# Nanobody design review: a DUF2922 domain-containing protein

The target was a DUF2922 domain-containing protein from Bacillaceae.

Target sequence: MAKVLELNFQAQDGTANVSIRNPKEPIDPVQVKAAMEQIIAANVLYSTKGELTGVIGARIIDRNTQEIEL

Starting nanobody, numbered sequentially along the chain: QVQLQESGGGLVQPGGSLTLSCAASGYTKSIISMGWFRQAPGKENEGVAAIRSDTGSTTYADSVKGRFTISRDNAKDTVYLRMNSLKPEDTAIYYCASLTDNYVDDEYDLYWGQGTQVTVSS

Folding the sequences together gives this model.
């Protein structure tokens, strides 16, 4: 599986990234934002930067490779 | 690398009870929290309950408070969701999720299981 959904959060003293492997497609931006808000509300993640306080953004990392025959 | 397997779903009448289980395997030492999410037909994913591994602290969605209880068996890396006073609105696919530390500062991975169906209807 090539795709990873990265969720970028604001924390009290910095930022935090949560990567979701094998994200369910199609990826709906409205559903992604709602899920991020639920992660913040669940208070299940903390980092050295404190608790999550907001949504910064999200991105899809789609890695493709092509063999070069030598 | 964490794999999650849900079980315990089924058909139950309104007012009934059901307990879901989620077994974690792989590199489970990296898990910092586990929880349950659900998706009903035509609705967005909804967080249901979560438990922190370090403190045992729990969080619940308002829609399930007082009816659902999350717990963890550290000896078996298993999380449970005890669901009481079930309503038709609780009908959904229930997914177990784990949040793991990937040992880079402020970087985490979220893993999901394949889901287990809960249907509340007469």
């Amino acid at each position: 599986m090539a795709k990873v959904l990265e969720l970028n959060f604001q924390a009290q003293d910095g930022t935090a990234n949560v990567s979701i492997r094998n994200p369910k497609e199609p990826i709906d931006p409205v559903q992604v934002k709602a899920a991020m808000e639920q992660i913040i509300a669940a208070n299940v993640l903390y980092s050295t930067k404190g608790e999550l306080t907001g949504v910064i953004g999200a991105r899809i990392i789609d890695r493709n490779t092509q063999e070069i025959e030598l | 690398q964490v794999q999650l397997q849900e079980s315990g779903g089924g058909l139950v009448q309104p007012g009934g009870s059901l307990t879901l289980s989620c077994a974690a395997s792989g590199y489970t030492k990296s898990i910092i929290s586990m929880g349950w999410f659900r998706q009903a037909p035509g609705k967005e994913n909804e967080g249901v309950a979560a438990i922190r591994s370090d403190t045992g602290s729990t969080t619940y969605a308002d829609s399930v408070k007082g009816r659902f209880t999350i717990s963890r068996d550290n000896a078996k890396d298993t999380v449970y969701l005890r669901m009481n006073s079930l309503k038709p609105e609780d009908t959904a696919i229930y997914y177990c999720a784990s949040l793991t530390d990937n040992y880079v500062d402020d970087e985490y991975d979220l893993y999901w299981g394949q889901g287990t169906q809960v249907t509340v209807s007469s």

All structures and binding outcomes here were computed rather than measured.

## CDR3 and the target's N17–R21 strand

Predicted affinity decreased following D106N and L110V, with the starting design as parent. Binder D106 had formed a salt bridge with target K49, while L110 had packed against target I20. The candidate could not be placed reliably, so neither mutation could be singled out.

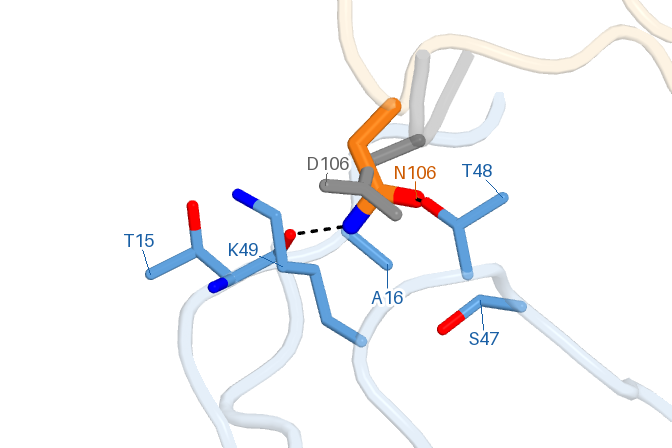
D106N beside target T15, A16, S47, T48 and K49, with the old side chain gray, the new one orange and target residues blue. Dashes in these pictures mark polar contacts in a single prediction; the description keeps to bonds found in a majority of the models.

Engineered into the parent, R52F, L110Y and Y111W greatly loosened predicted binding. Binder R52 had rested on target Y46, L110 had met target I20, and Y111 had only grazed target R21. Larger neighboring rings may have crowded the target strand, but no dependable model showed this.

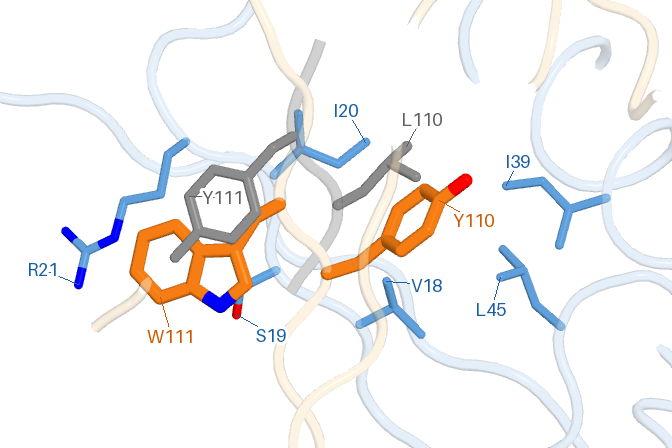
L110Y and Y111W with target V18, S19, I20, R21, I39 and L45.

D54G, L99N and Y111V together were predicted to be strongly affinity-reducing. Binder L99 had contacted the hydrophobic target residues V18, V44 and L45, and D54 had touched target Y46. A polar amide plausibly suited the hydrophobic patch less well than leucine, although the pose was uncertain and the other mutations could have contributed.

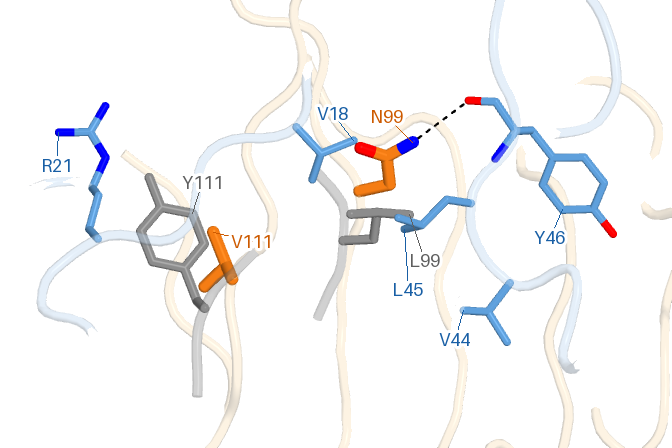
L99N and Y111V with target V18, R21, V44, L45 and Y46.

Following L110F alone, computed affinity fell below the parent's. Phenylalanine kept the backbone hydrogen bond to target S19 and packed on target V18 as well as I20, but binder D105 lost its salt bridge to target K49. The bulkier ring may have shifted the loop at a cost that its extra packing did not repay.

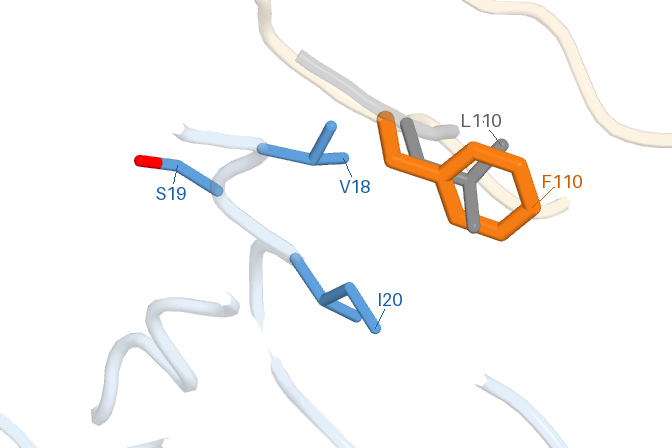
L110F with target V18, S19 and I20.

## The CDRs around the target's Y46–K49 loop

Introducing I32L and M34T tightened predicted binding, and this candidate became the parent. Binder L32 reached target T48, whereas isoleucine had made no steady contact; position 34 made none before or after. Binder S33 gained packing and a hydrogen bond to the backbone of target Y46, and F37 met target I39, though D109 lost its salt bridge to target R21. CDR1 seemed to have settled better against the target loop.

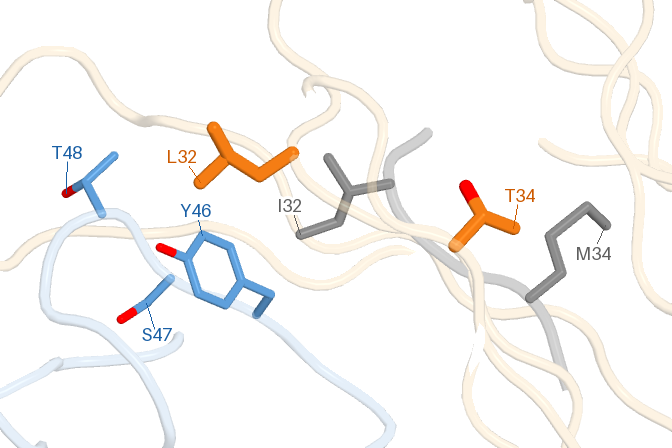
I32L and M34T with target Y46, S47 and T48.

Y103G, D106G and E107Y were affinity-enhancing in the prediction and were carried forward. Binder G106 kept the backbone hydrogen bond to target N17 while giving up aspartate's links to target T15 and K49. Y107 packed on target N17 without glutamate's hydrogen bond, and position 103 still had no steady contact. The contacts did not explain the gain, but the acid at 106 was evidently dispensable in this combination.

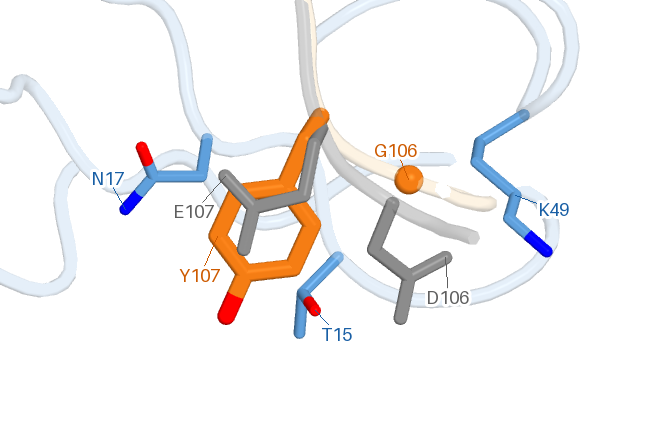
D106G and E107Y with target T15, N17 and K49.

After K29S and R52F, modelled affinity stayed about level with the parent, which was retained. Binder F52 still packed on target Y46 but could not supply arginine's hydrogen bond, and position 29 had no steady partner. Packing therefore appeared to matter more than charge at 52.

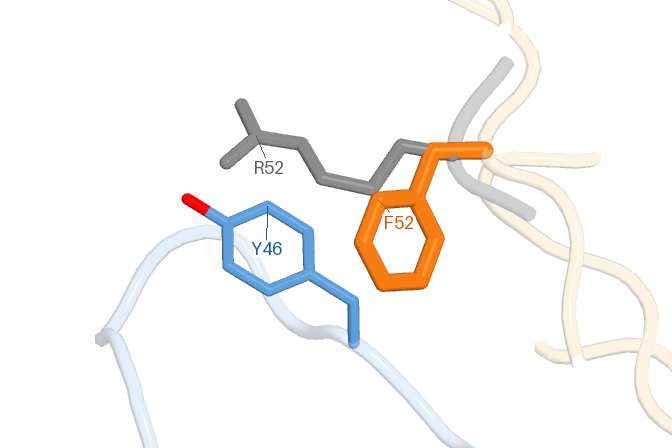
R52F with target Y46.

On its own, D54Y tightened predicted binding and gave the new parent. Aspartate had only brushed target Y46, and tyrosine made no lasting target contact. However, binder A50 gained packing on target Y46, T59 gained a hydrogen bond to it, and binder N45 replaced E44 in bonding to target Q38. The benefit was probably indirect, perhaps through a change in how CDR2 sat.

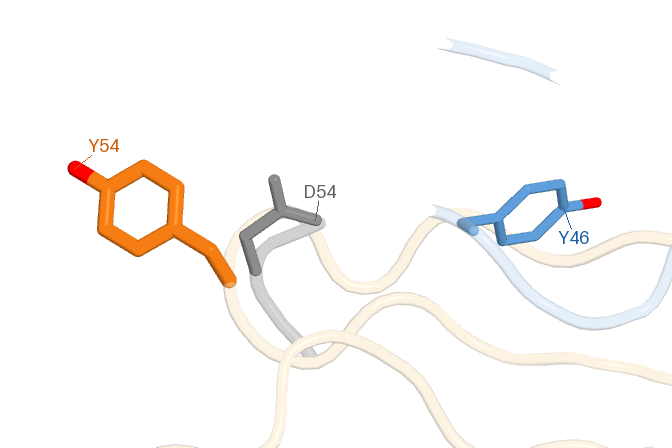
D54Y with target Y46.

The combination of A50Y, Y107D and D109Y was computed to be sharply affinity-reducing. Binder Y50 kept target V44 but lost target Y46, and L32 and S33 lost their hold on the same loop, suggesting that the ring was too large. In CDR3, D107 hydrogen-bonded to target N17, while Y109 traded the salt bridge to target R21, present again in this parent, for packing. Either region could have been responsible.

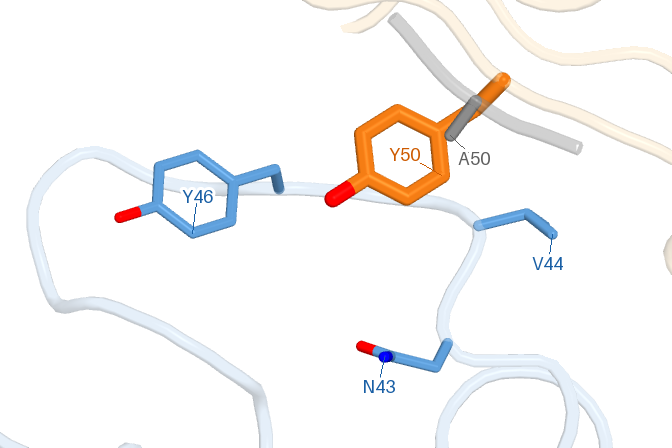
A50Y with target N43, V44 and Y46.

Predicted affinity was roughly maintained following S33N and S57A, and the parent stood. Like serine, binder N33 packed on target Y46 and hydrogen-bonded to its backbone, while position 57 had no steady contact. Some packing by binder L32, A50 and L99 disappeared without evident cost.

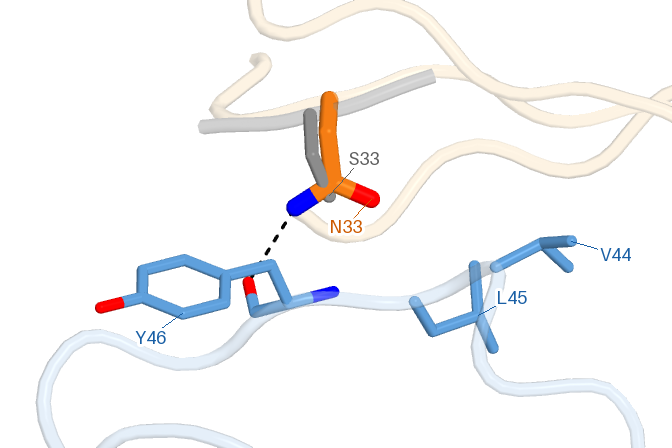
S33N with target V44, L45 and Y46.

Built into the parent together, S33N and R52F preserved modelled binding and were not adopted. Binder N33 kept the bond to the backbone of target Y46 and also touched target L45, while F52 packed on target Y46 as arginine had. Each replacement seemed to do its predecessor's job.

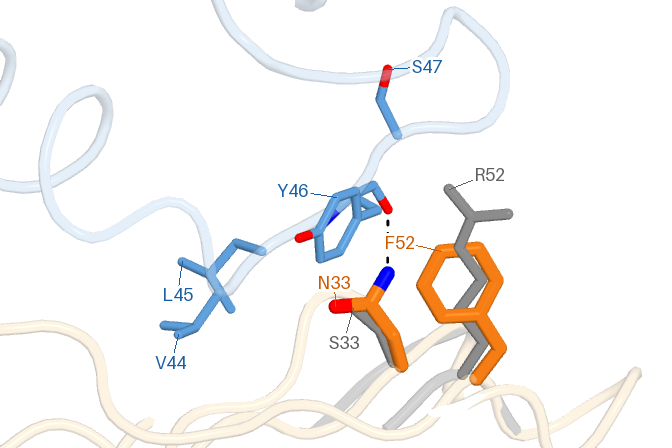
S33N and R52F with target V44, L45, Y46 and S47.

A97M with L99D was predicted to be affinity-reducing. Binder position 97 remained at the fringe of target L45. D99 gave up leucine's packing on target V18 and S47, met target L45 and Y46 instead, and bonded to the Y46 backbone, while binder S33 lost its own bond there. As with L99N, a polar group in hydrophobic surroundings was a likely cost, though it was not isolated.

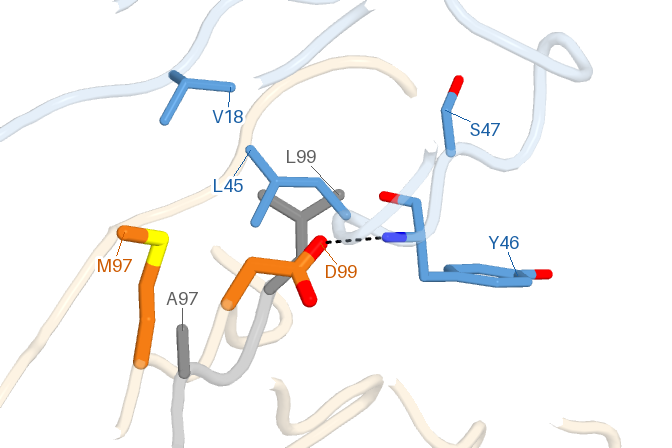
L99D and A97M with target V18, L45, Y46 and S47.

Following S33W, Y107Q and D109H, expected affinity dropped far below the parent's. The mutations replaced the small binder serine against target Y46, the ring on target N17 and the acid paired with target R21. Crowding and lost charge pairing were both plausible, but no reliable pose emerged to distinguish them.

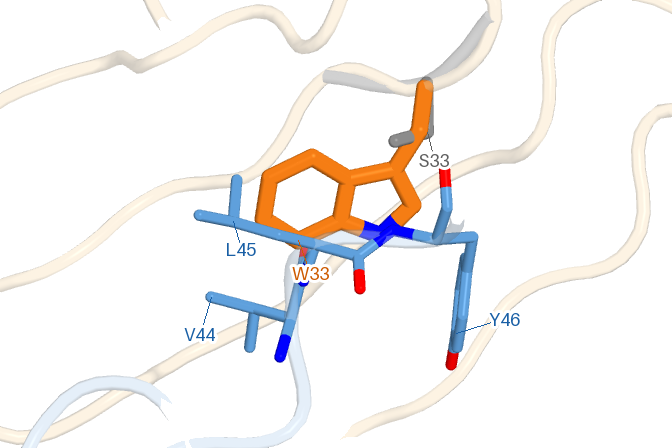
S33W laid onto the parent's pose, with target V44, L45 and Y46.

## The CDR3 strand pairing and the CDR1 edge

Placed in the parent, T59M, Y108T and L110V greatly weakened predicted binding. Binder Y108 had paired its backbone with target N17 and S19, packed on target A16, V18 and S47, and hydrogen-bonded to target T48. Threonine was unlikely to span that distance. Valine also shortened the side chain at 110, and methionine removed the hydroxyl at 59, where threonine had bonded to target Y46. Without a trustworthy pose, these explanations remained inferences.

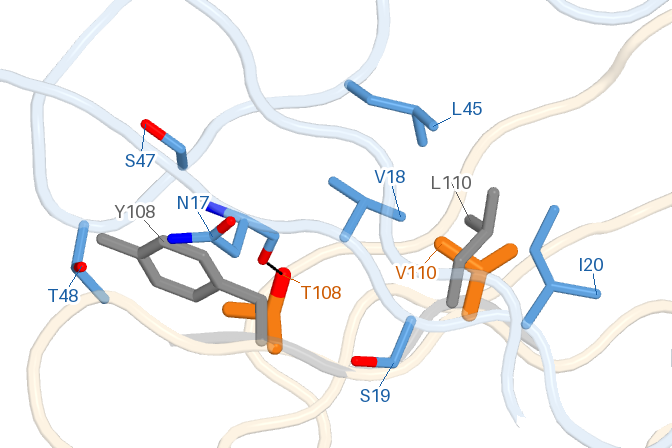
Y108T and L110V with target N17, V18, S19, I20, L45, S47 and T48.

S33N alone was affinity-neutral in the prediction, leaving the parent in place. Asparagine reproduced serine's contacts with target Y46, although binder L32 lost target T48 and A50 lost target Y46. Either compact polar side chain appeared adequate.

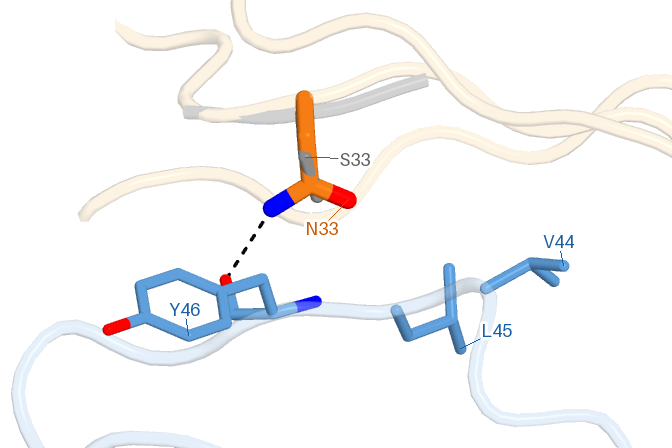
S33N beside target V44, L45 and Y46.

With D109L as the only mutation, computed affinity decreased steeply. Leucine packed on target S19 but could not pair with target R21; binder W112 also lost target I20, and N45 lost its bond to target Q38. This suggested a preference for an acid at 109. The salt bridge may not have been the whole reason, since the I32L and M34T candidate had improved without it.

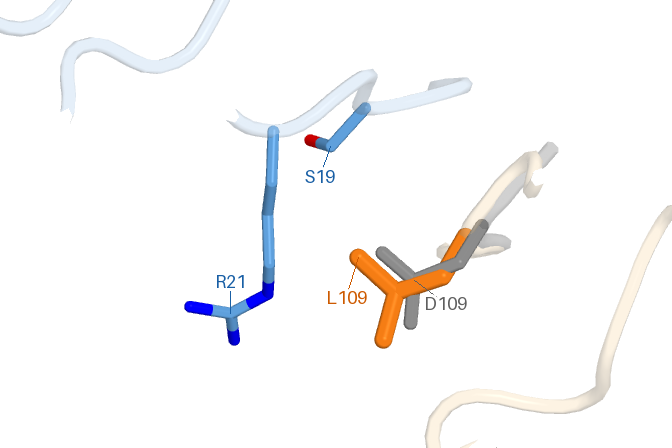
D109L with target S19 and R21.

Adding S33N and N102T left predicted binding about the same, and neither was kept. Binder N33 again held target Y46, while L32 lost target T48. Neither residue at binder position 102 engaged the target steadily, which probably explained the tolerance there.

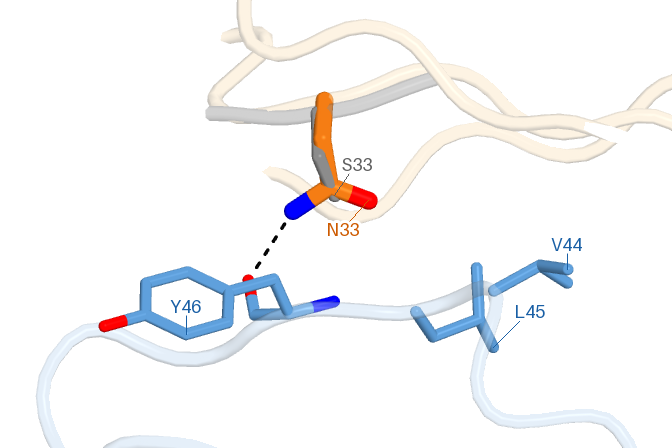
S33N near target V44, L45 and Y46.

S33G, D105S and L110I were modelled as strongly affinity-reducing. Binder G33 lost its hold on target Y46, S105 only skimmed target K49 where aspartate had formed a salt bridge, and I110 kept its strand contacts but no longer reached target L45. Each mutation removed an interaction, so the loss could not be assigned to one.

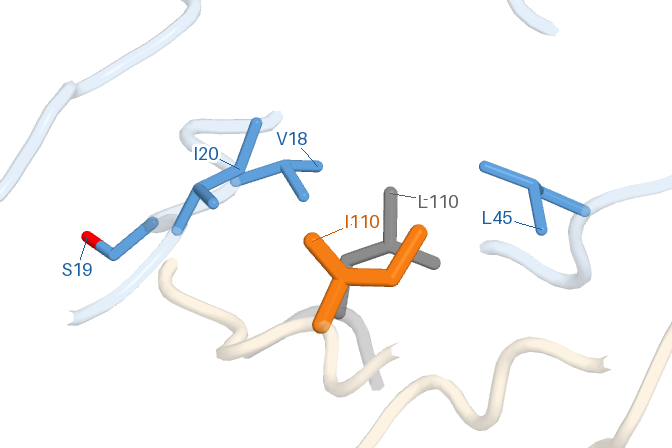
L110I with target V18, S19, I20 and L45.

Following K29S and S33N, predicted affinity remained near that of the parent, which was kept. Binder position 29 again lacked a steady partner. N33 packed on target L45 and Y46 and kept the bond to the Y46 backbone, perhaps offsetting packing lost by binder L32 and A50.

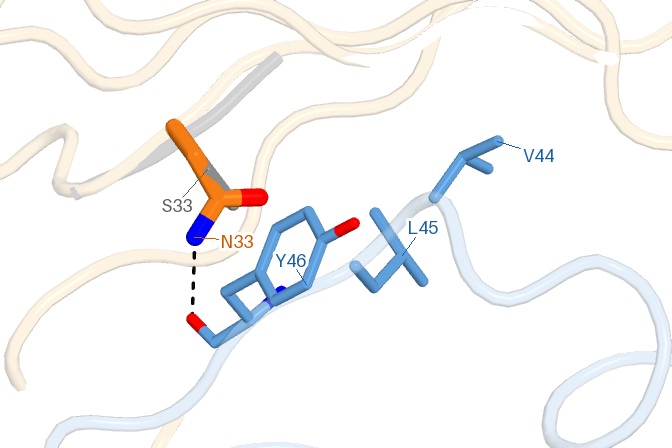
S33N alongside target V44, L45 and Y46.

## The whole interface

The best design carried I32L, M34T, D54Y, Y103G, D106G and E107Y. It was predicted to bind far better than the starting nanobody, with moderate confidence in its modelled interface.

Final sequence: QVQLQESGGGLVQPGGSLTLSCAASGYTKSILSTGWFRQAPGKENEGVAAIRSYTGSTTYADSVKGRFTISRDNAKDTVYLRMNSLKPEDTAIYYCASLTDNGVDGYYDLYWGQGTQVTVSS

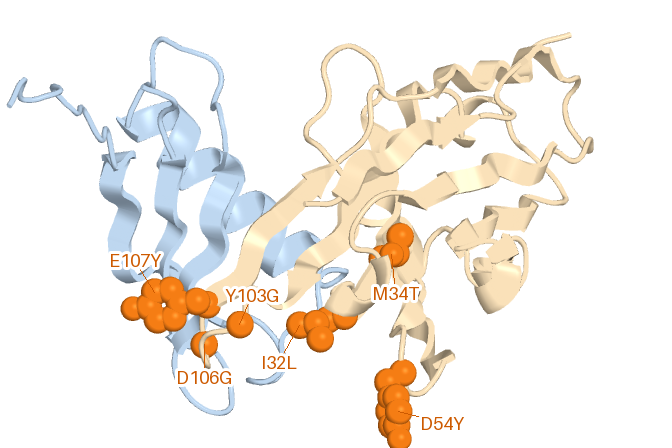
The final complex, with the target pale blue, the binder pale orange and side chains that differ from the start as orange spheres.

The predictions favored a CDR3 that paired its backbone with target N17 and S19 through binder positions 106, 108 and 110. Along that stretch they favored a tyrosine at 108 reaching target T48, an acid at 109 facing target R21, and leucine at 110 against target V18, I20 and L45. Every candidate that replaced L110 fared worse, although only phenylalanine was tested alone. Hydrophobic L99 and acidic D105, the latter paired with target K49, were supported only by combined mutations.

Around target Y46, the predictions favored serine or asparagine at binder position 33 and accepted arginine or phenylalanine at 52. Tyrosine at 54 apparently helped indirectly. The best design also kept a small A50, a hydrogen-bonding T59, and framework F37 against target A42, V44 and L45. The clearest changes to avoid were D109L and L110F. On weaker evidence, the predictions also disfavored polar residues at 99, a bulky ring at 50, a short side chain at 108, and glycine or tryptophan at 33.